# Mutating a minibinder against a Clostridium IrrE N-terminal-like domain-containing protein

Target sequence: MNKYEKLISEAQKQRIEVIEINLGTDKPCGKCIDNMIFINSRINIKDKYCILAEELGHYHLTVGNITNQSKIENRKQECIARRWSNRKLVRILDIIRAHEAGTRNRYELAEFIGVSESFLDECINYYKAKYGTCFTIDNYTVYFEPTLGIVKMF

Starting binder, 69 residues: MPDEEEFRREVLELLRASGEGDREAVLLIERPEGDLLLYFRERPDGTLEAAKVPPERFEEYRRRVRERR

The predicted pose of the binder on its target:
Amino acid sequence: MNKYEKLISEAQKQRIEVIEINLGTDKPCGKCIDNMIFINSRINIKDKYCILAEELGHYHLTVGNITNQSKIENRKQECIARRWSNRKLVRILDIIRAHEAGTRNRYELAEFIGVSESFLDECINYYKAKYGTCFTIDNYTVYFEPTLGIVKMF
Amino acid sequence: MPDEEEFRREVLELLRASGEGDREAVLLIERPEGDLLLYFRERPDGTLEAAKVPPERFEEYRRRVRERR
């Protein structure tokens, strides 16, 4: 079962139905309406995976946590949902694992994790905003600027 | 978001092409695990409403959609 199928299974356990629709466009697009998440069927699996995570973030903001959603600007809701999807799909430990597997550049890292390069860039920017220039866990320090770097301390 | 605006635009195009009026339609989604019938409507404020066709009306709407094809 690929990562996209696993995420669909997680959604189904929460009674969220993922519905792929051929929309006549090749642009990444999707939308959460009630307990249904619609995704353009014509896009590649990495884009579907990222879109599904983003729409799951929208679902959780609307149904699970916010009873007075009319007070939240649409732009803030999109930002919060994107942050949710970033944390869900790309954890700092996933970046470390990809480095230990021998990935040598941003493209290989994104391929190893199974997301688009642009989504990976958003994740790195999220972690930089949250933790600053670097984050340390166990004997690793992950640097988020000027480029993604990992230093192992023995 | 460009992705949500793109979705909305494409669905509205489908609604206008449906012949049921320019604000609502039932779409047939053919899948290996079984066909799905989806109702879409553009609300007056421009947002989308979506629902699955109720099981008791499934064959009625399935026939109507296929006859429009």
């Amino acid at each position: 079962m690929n990562k996209y199928e696993k995420l669909i299974s997680e959604a189904q356990k929460q009674r969220i139905e993922v519905i792929e629709i051929n929309l006549g466009t090749d642009k990444p697009c999707g939308k959460c309406i009630d307990n249904m998440i619609f995704i353009n069927s014509r896009i590649n699996i990495k884009d579907k995976y990222c879109i599904l995570a983003e729409e799951l973030g929208h679902y959780h903001l609307t149904v699970g946590n916010i009873t007075n959603q009319s007070k939240i600007e649409n732009r803030k809701q999109e930002c919060i949902a994107r942050r949710w999807s970033n944390r869900k799909l790309v954890r700092i430990l996933d970046i470390i694992r990809a480095h230990e597997a021998g990935t040598r550049n941003r493209y290989e890292l994104a391929e190893f994790i199974g997301v688009s390069e642009s989504f990976l860039d958003e994740c790195i920017n999220y972690y930089k905003a949250k933790y600053g220039t670097c984050f340390t866990i166990d004997n690793y320090t992950v640097y988020f600027e000027p480029t993604l770097g990992i230093v192992k301390m023995f | 978001m460009p992705d949500e605006e793109e979705f909305r635009r494409e669905v509205l195009e489908l609604l206008r092409a449906s012949g049921e009026g320019d604000r609502e339609a039932v779409l047939l989604i053919e899948r290996p695990e079984g066909d799905l019938l989806l109702y879409f409507r553009e609300r007056p404020d421009g947002t989308l409403e979506a629902a699955k066709v109720p099981p008791e009306r499934f064959e009625e709407y399935r026939r109507r959609v296929r006859e429009r094809r």

All structures and effects described here came from computational prediction, not measurement.

## Round 1: F to Y at position 7

The F to Y variant at position 7 showed greatly reduced predicted binding. F7, on the binder's first helix, had packed against target L23, G30, K31 and F38, but tyrosine gave no reliable docked structure. This largely nonpolar site probably could not accommodate the hydroxyl.

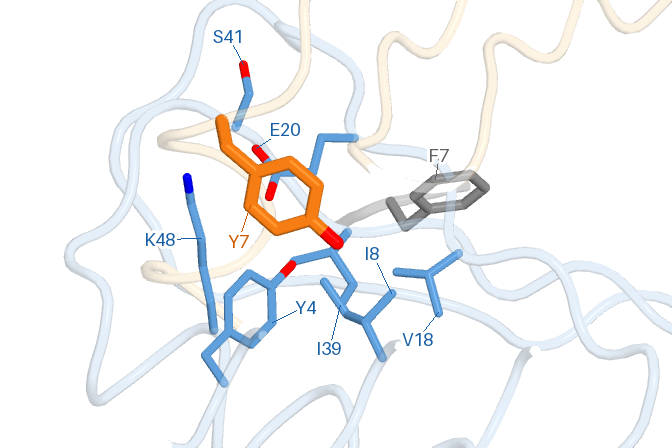
F to Y at position 7, overlaid on the earlier pose, with the old side chain gray, the new one orange and target residues, including V18, E20 and I39, blue. Dashes in these pictures mark polar contacts in a single prediction; the text counts only contacts that most of the models share.

## Round 2: F to L at position 7

What F to L at position 7 produced was much weaker modelled binding. The complex was again uncertain. Leucine is hydrophobic but smaller and not flat, so the two substitutions together suggested a site fitted closely to a plain aromatic ring.

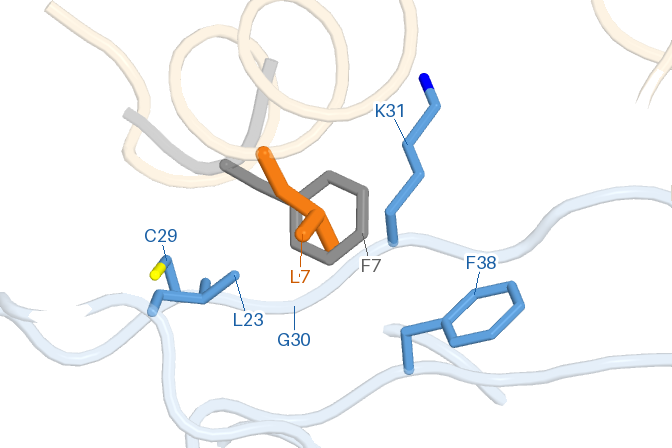
F to L at position 7, with target L23, G30, K31 and F38.

## Round 3: K to H at position 52

Relative to the starting design, K to H at position 52 made the predicted interaction neither clearly stronger nor weaker. On the binder's third strand, K52 had formed a salt bridge with target E17 and packed against M36. Histidine hydrogen-bonded to E17 instead, apparently an adequate substitute, but was not kept.

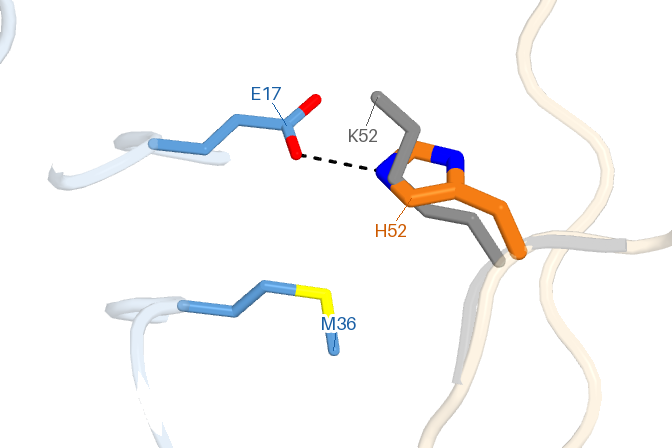
K to H at position 52, with target E17 and M36.

## Round 4: E to L at position 4

In short, E to L at position 4 was predicted to be far worse. Binder E4, in the first helix, had formed a salt bridge with target K31, and with leucine no dependable binding mode emerged. That pairing seemed to outweigh any repulsion from the target's nearby E55 and E78.

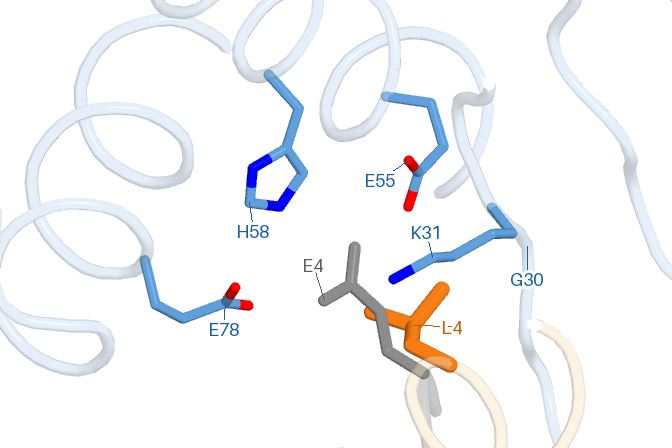
E to L at position 4, with target K31, E55, H58 and E78.

## Round 5: A to L at position 50

When A to L at position 50 was applied, computed binding went down sharply. Binder A50, on the third strand, had sat against target I33 and F38. The variant could not be placed with confidence, perhaps because that space had room for little more than a methyl group.

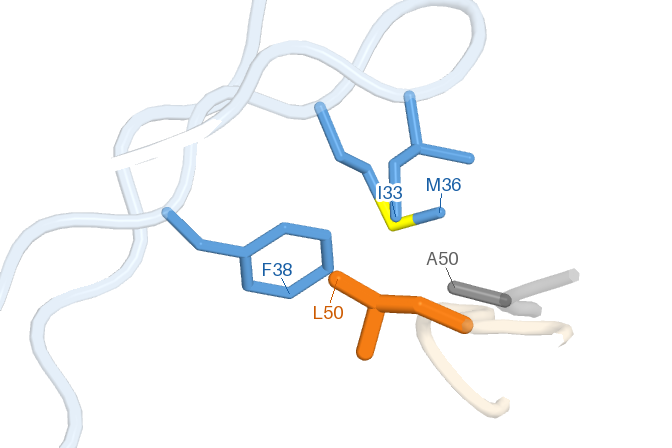
A to L at position 50, overlaid on the earlier pose, with target I33, M36 and F38.

## Round 6: E to L at position 20

The E to L variant at position 20 showed improved predicted binding and became the best design so far. Neither residue at this binder loop position made lasting contact with the target, so the cause was unclear. Elsewhere, binder E4 gained a hydrogen bond to target H58, while binder D3 lost contact with target I51.

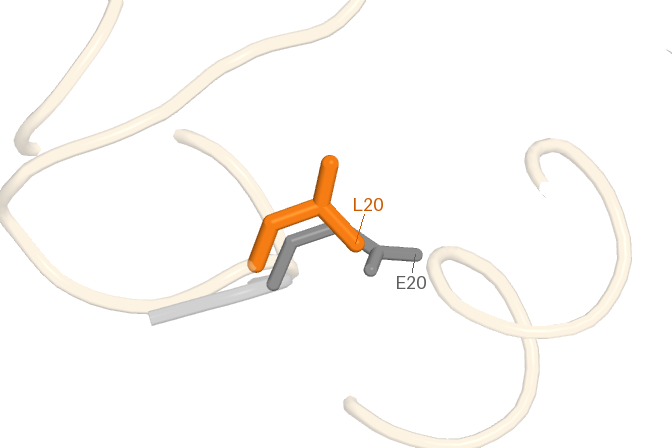
E to L at position 20, with no target residue close enough to draw.

## Round 7: F to L at position 40

What F to L at position 40 produced was weaker predicted binding. F40, on the binder's second strand, had packed against target I21 and F38. Leucine held neither contact, probably for lack of reach, and binder L38 also lost its packing against target I19.

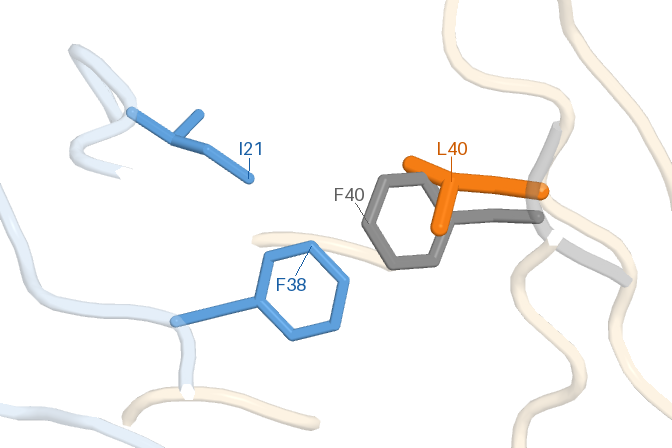
F to L at position 40, with target I21 and F38.

## Round 8: F to Y at position 40

Relative to the best design so far, F to Y at position 40 made the modelled interaction much weaker. No convincing complex formed. Tyrosine preserved the ring, but its hydroxyl may have been crowded or left without a partner near target I21 and F38. Binder F40 stayed.

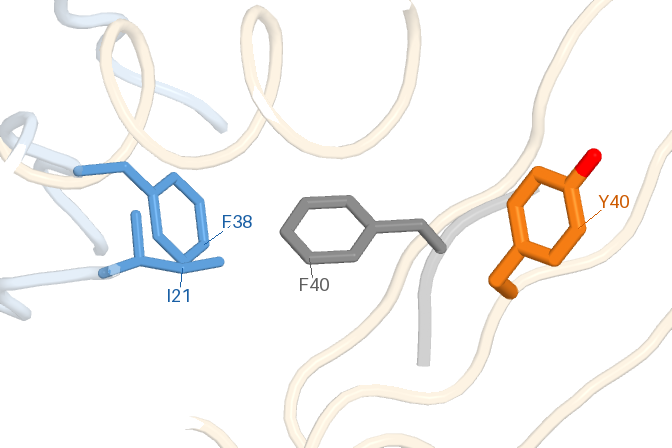
F to Y at position 40, overlaid on the earlier pose, with target I21 and F38.

## Round 9: E to R at position 10

In a word, the prediction for E to R at position 10 was better, and the mutation was carried forward. Arginine packed from the first helix against target L23 and T25, just as glutamate had. Binder E4 lost its bond to target H58, and binder F40 its contact with target I21. These contacts did not explain the gain, though removing a negative charge may have helped.

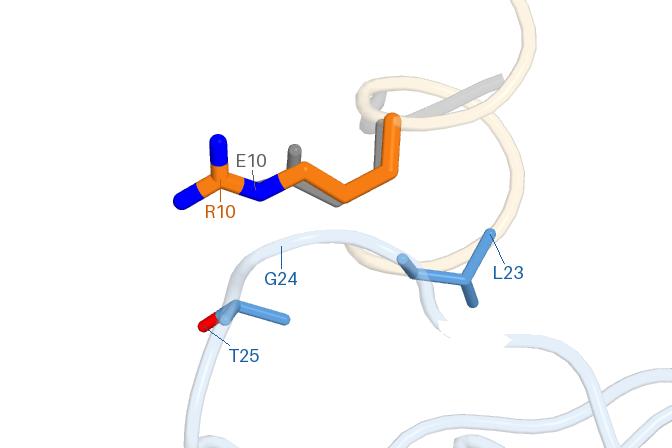
E to R at position 10, with target L23, G24 and T25.

## Round 10: E to D at position 6 and L to G at position 48

When E to D at position 6 and L to G at position 48 were applied together, predicted binding fell steeply. Binder E6, in the first helix, had packed against target K27 and C29, while binder L48, on the third strand, had grazed target I33. The variant had no trustworthy placement. Aspartate has less reach and glycine can destabilize a strand, so either could have been responsible.

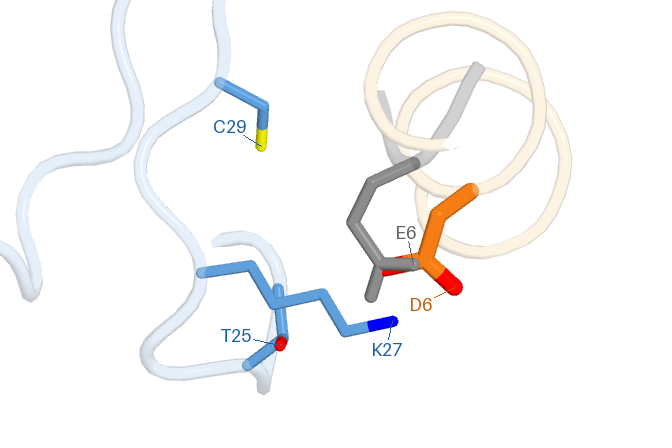
E to D at position 6, with target T25, K27 and C29.

## Round 11: R to A at position 10

The R to A variant at position 10 showed essentially unchanged predicted binding and was not adopted. Alanine only brushed target L23 and T25. Binder E6 gained a hydrogen bond to T25, and binder L27 lost contact with target I21. The earlier gain may therefore have owed more to losing glutamate than to adding arginine.

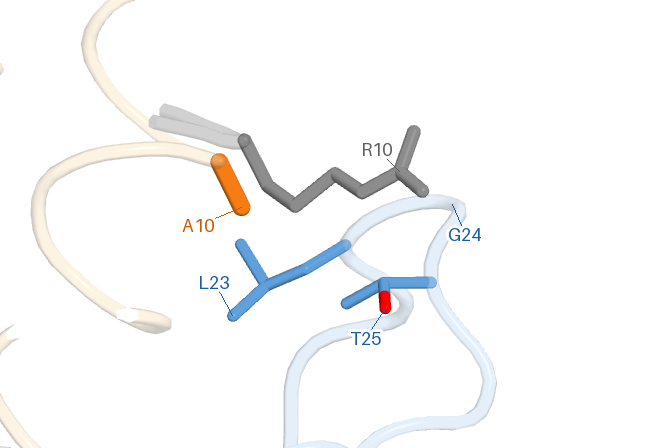
R to A at position 10, with target L23, G24 and T25.

## Round 12: I to V at position 29 and L to I at position 48

What I to V at position 29 and L to I at position 48 produced was tighter predicted binding, and both were kept. On the binder's first strand, V29 maintained the packing against target I21. Binder I48 settled against target I33, which leucine had only skimmed. Binder F7 also reached I33, and binder M1 gained a backbone hydrogen bond to target E78. Closer packing around I33 was a plausible cause, but neither mutation was tested alone.

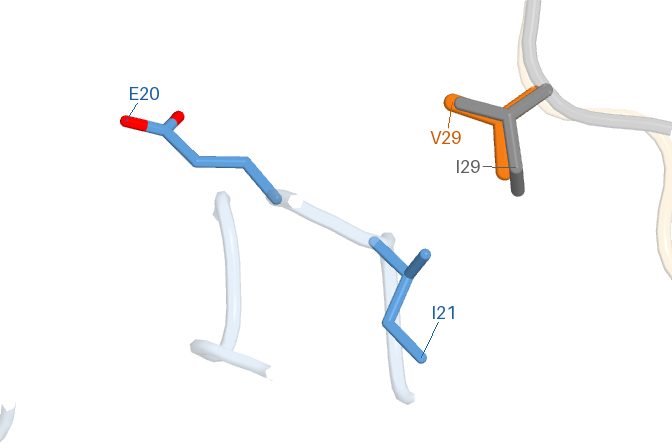
I to V at position 29, with target E20 and I21.

## Round 13: R to A at position 10 and E to L at position 42

Relative to the best design so far, R to A at position 10 with E to L at position 42 left the computed interaction about as strong. Binder R10 had by now formed hydrogen bonds to the backbone of target L23 and G24. Alanine lost them, but binder E6 again bonded to target T25, possibly compensating. Position 42, on the second strand, stayed out of steady contact. Neither mutation was retained.

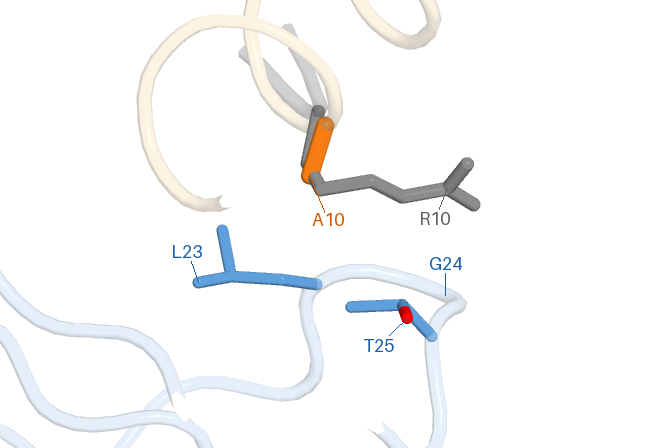
R to A at position 10, with target L23, G24 and T25.

## Round 14: I to T at position 48

Summed up, I to T at position 48 was predicted to be much worse. Threonine still met target I33, but binder F7 no longer did, and binder M1 lost its bond to target E78. Binder E4 shifted toward target H58 and E78. Since threonine is branched like isoleucine but smaller and polar, the site appeared to need hydrophobic bulk.

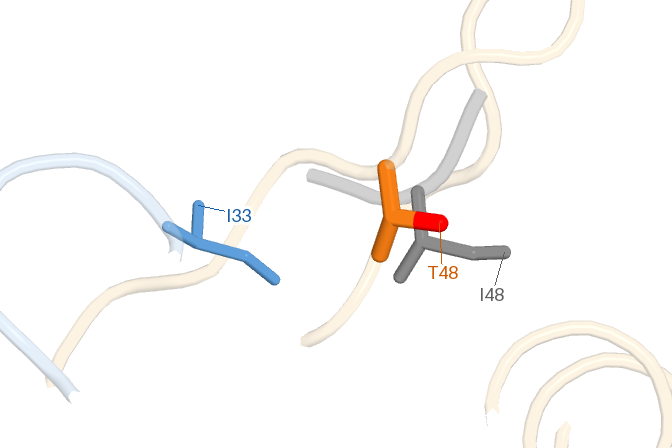
I to T at position 48, with target I33.

## Round 15: D to E at position 3 and R to A at position 10

When D to E at position 3 and R to A at position 10 were applied, predicted binding stayed roughly flat, and neither was kept. In the first helix, binder E3 preserved the packing on target P28 and the backbone hydrogen bond to G30. It also reached target I51 but remained near the like-charged E54. Binder A10 touched only target L23, and the bond from binder E6 to target T25 reappeared.

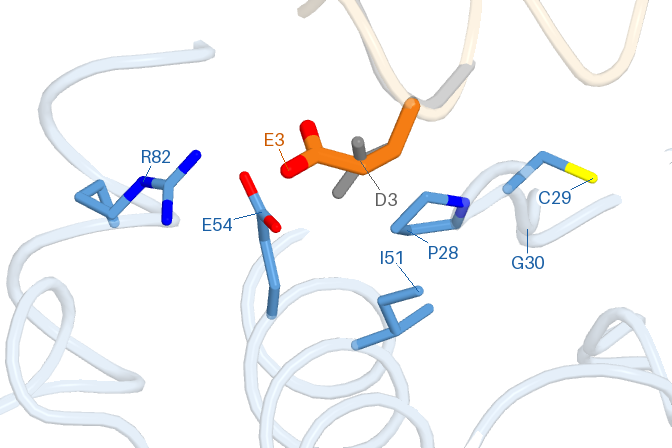
D to E at position 3, with target P28, G30, I51 and E54.

## Round 16: E to L at position 6 and A to I at position 50

The variant with E to L at position 6 and A to I at position 50 showed greatly reduced predicted binding. Binder L6 still packed on target K27 and C29, and binder I50 on target I33 and F38. However, binder M1 lost its bond to target E78, and binder E4 moved off target E55. Crowding at position 50 would fit round 5, but losing the acid beside K27 could also have mattered.

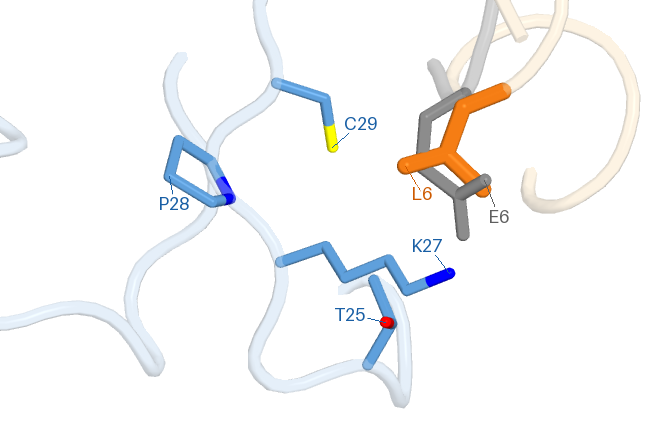
E to L at position 6, with target T25, K27, P28 and C29.

## Round 17: F to L at position 40 and K to I at position 52

What F to L at position 40 and K to I at position 52 produced was far weaker modelled binding. Binder L40 lost contact with target F38. Binder I52 packed against target E17, I19 and M36 but could not form the salt bridge to E17. The first mutation had already hurt alone, and leaving E17 without this polar partner may have added to the cost.

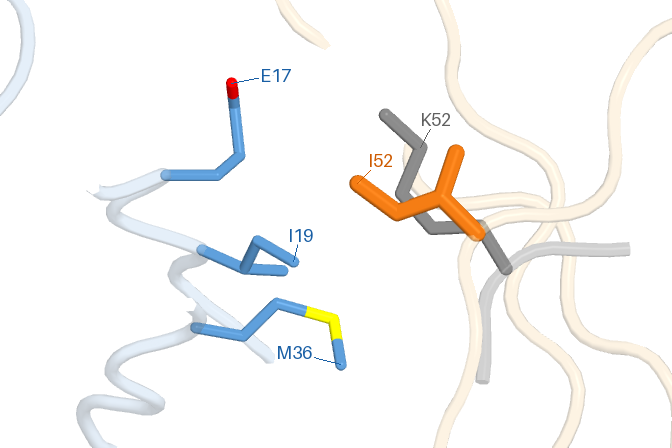
K to I at position 52, with target E17, I19 and M36.

## The final design and what this target wants

The best design overall came from round 12 and was predicted to bind far better than the start. It carried E to R at position 10, E to L at position 20, I to V at position 29 and L to I at position 48.

Final sequence: MPDEEEFRRRVLELLRASGLGDREAVLLVERPEGDLLLYFRERPDGTIEAAKVPPERFEEYRRRVRERR

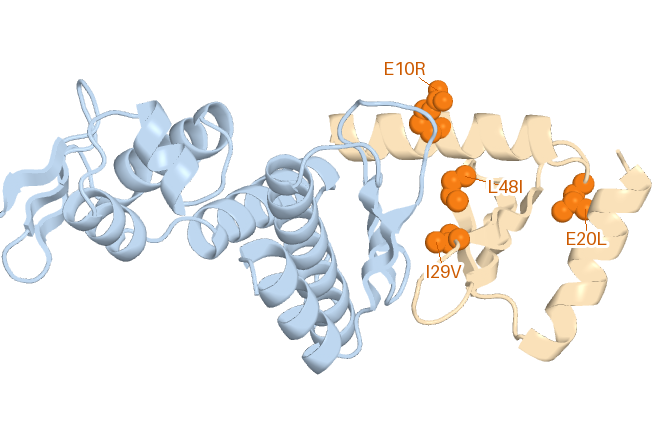
The final complex, with the target pale blue, the binder pale orange and the mutated side chains as orange spheres.

The predictions favored a closely fitted hydrophobic face over target I19, I21, L23, I33 and F38. On the binder, that meant phenylalanine at positions 7 and 40, a small residue at 50 and isoleucine at 48, which was introduced alongside valine at 29. Binder L27, L36 and L38 completed the face but were never varied.

Around it, the predictions favored an acid at binder position 4 for target K31, and lysine or histidine at 52 for target E17. Arginine or alanine at 10 was preferred to glutamate, and leucine at 20 helped for reasons the contacts did not reveal. Binder E6 lay against target K27 and C29, though its own importance was never isolated.

The changes to avoid, by these predictions, were leucine or tyrosine at binder positions 7 and 40, a bulky residue at 50, threonine at 48 and loss of the salt bridge at 4.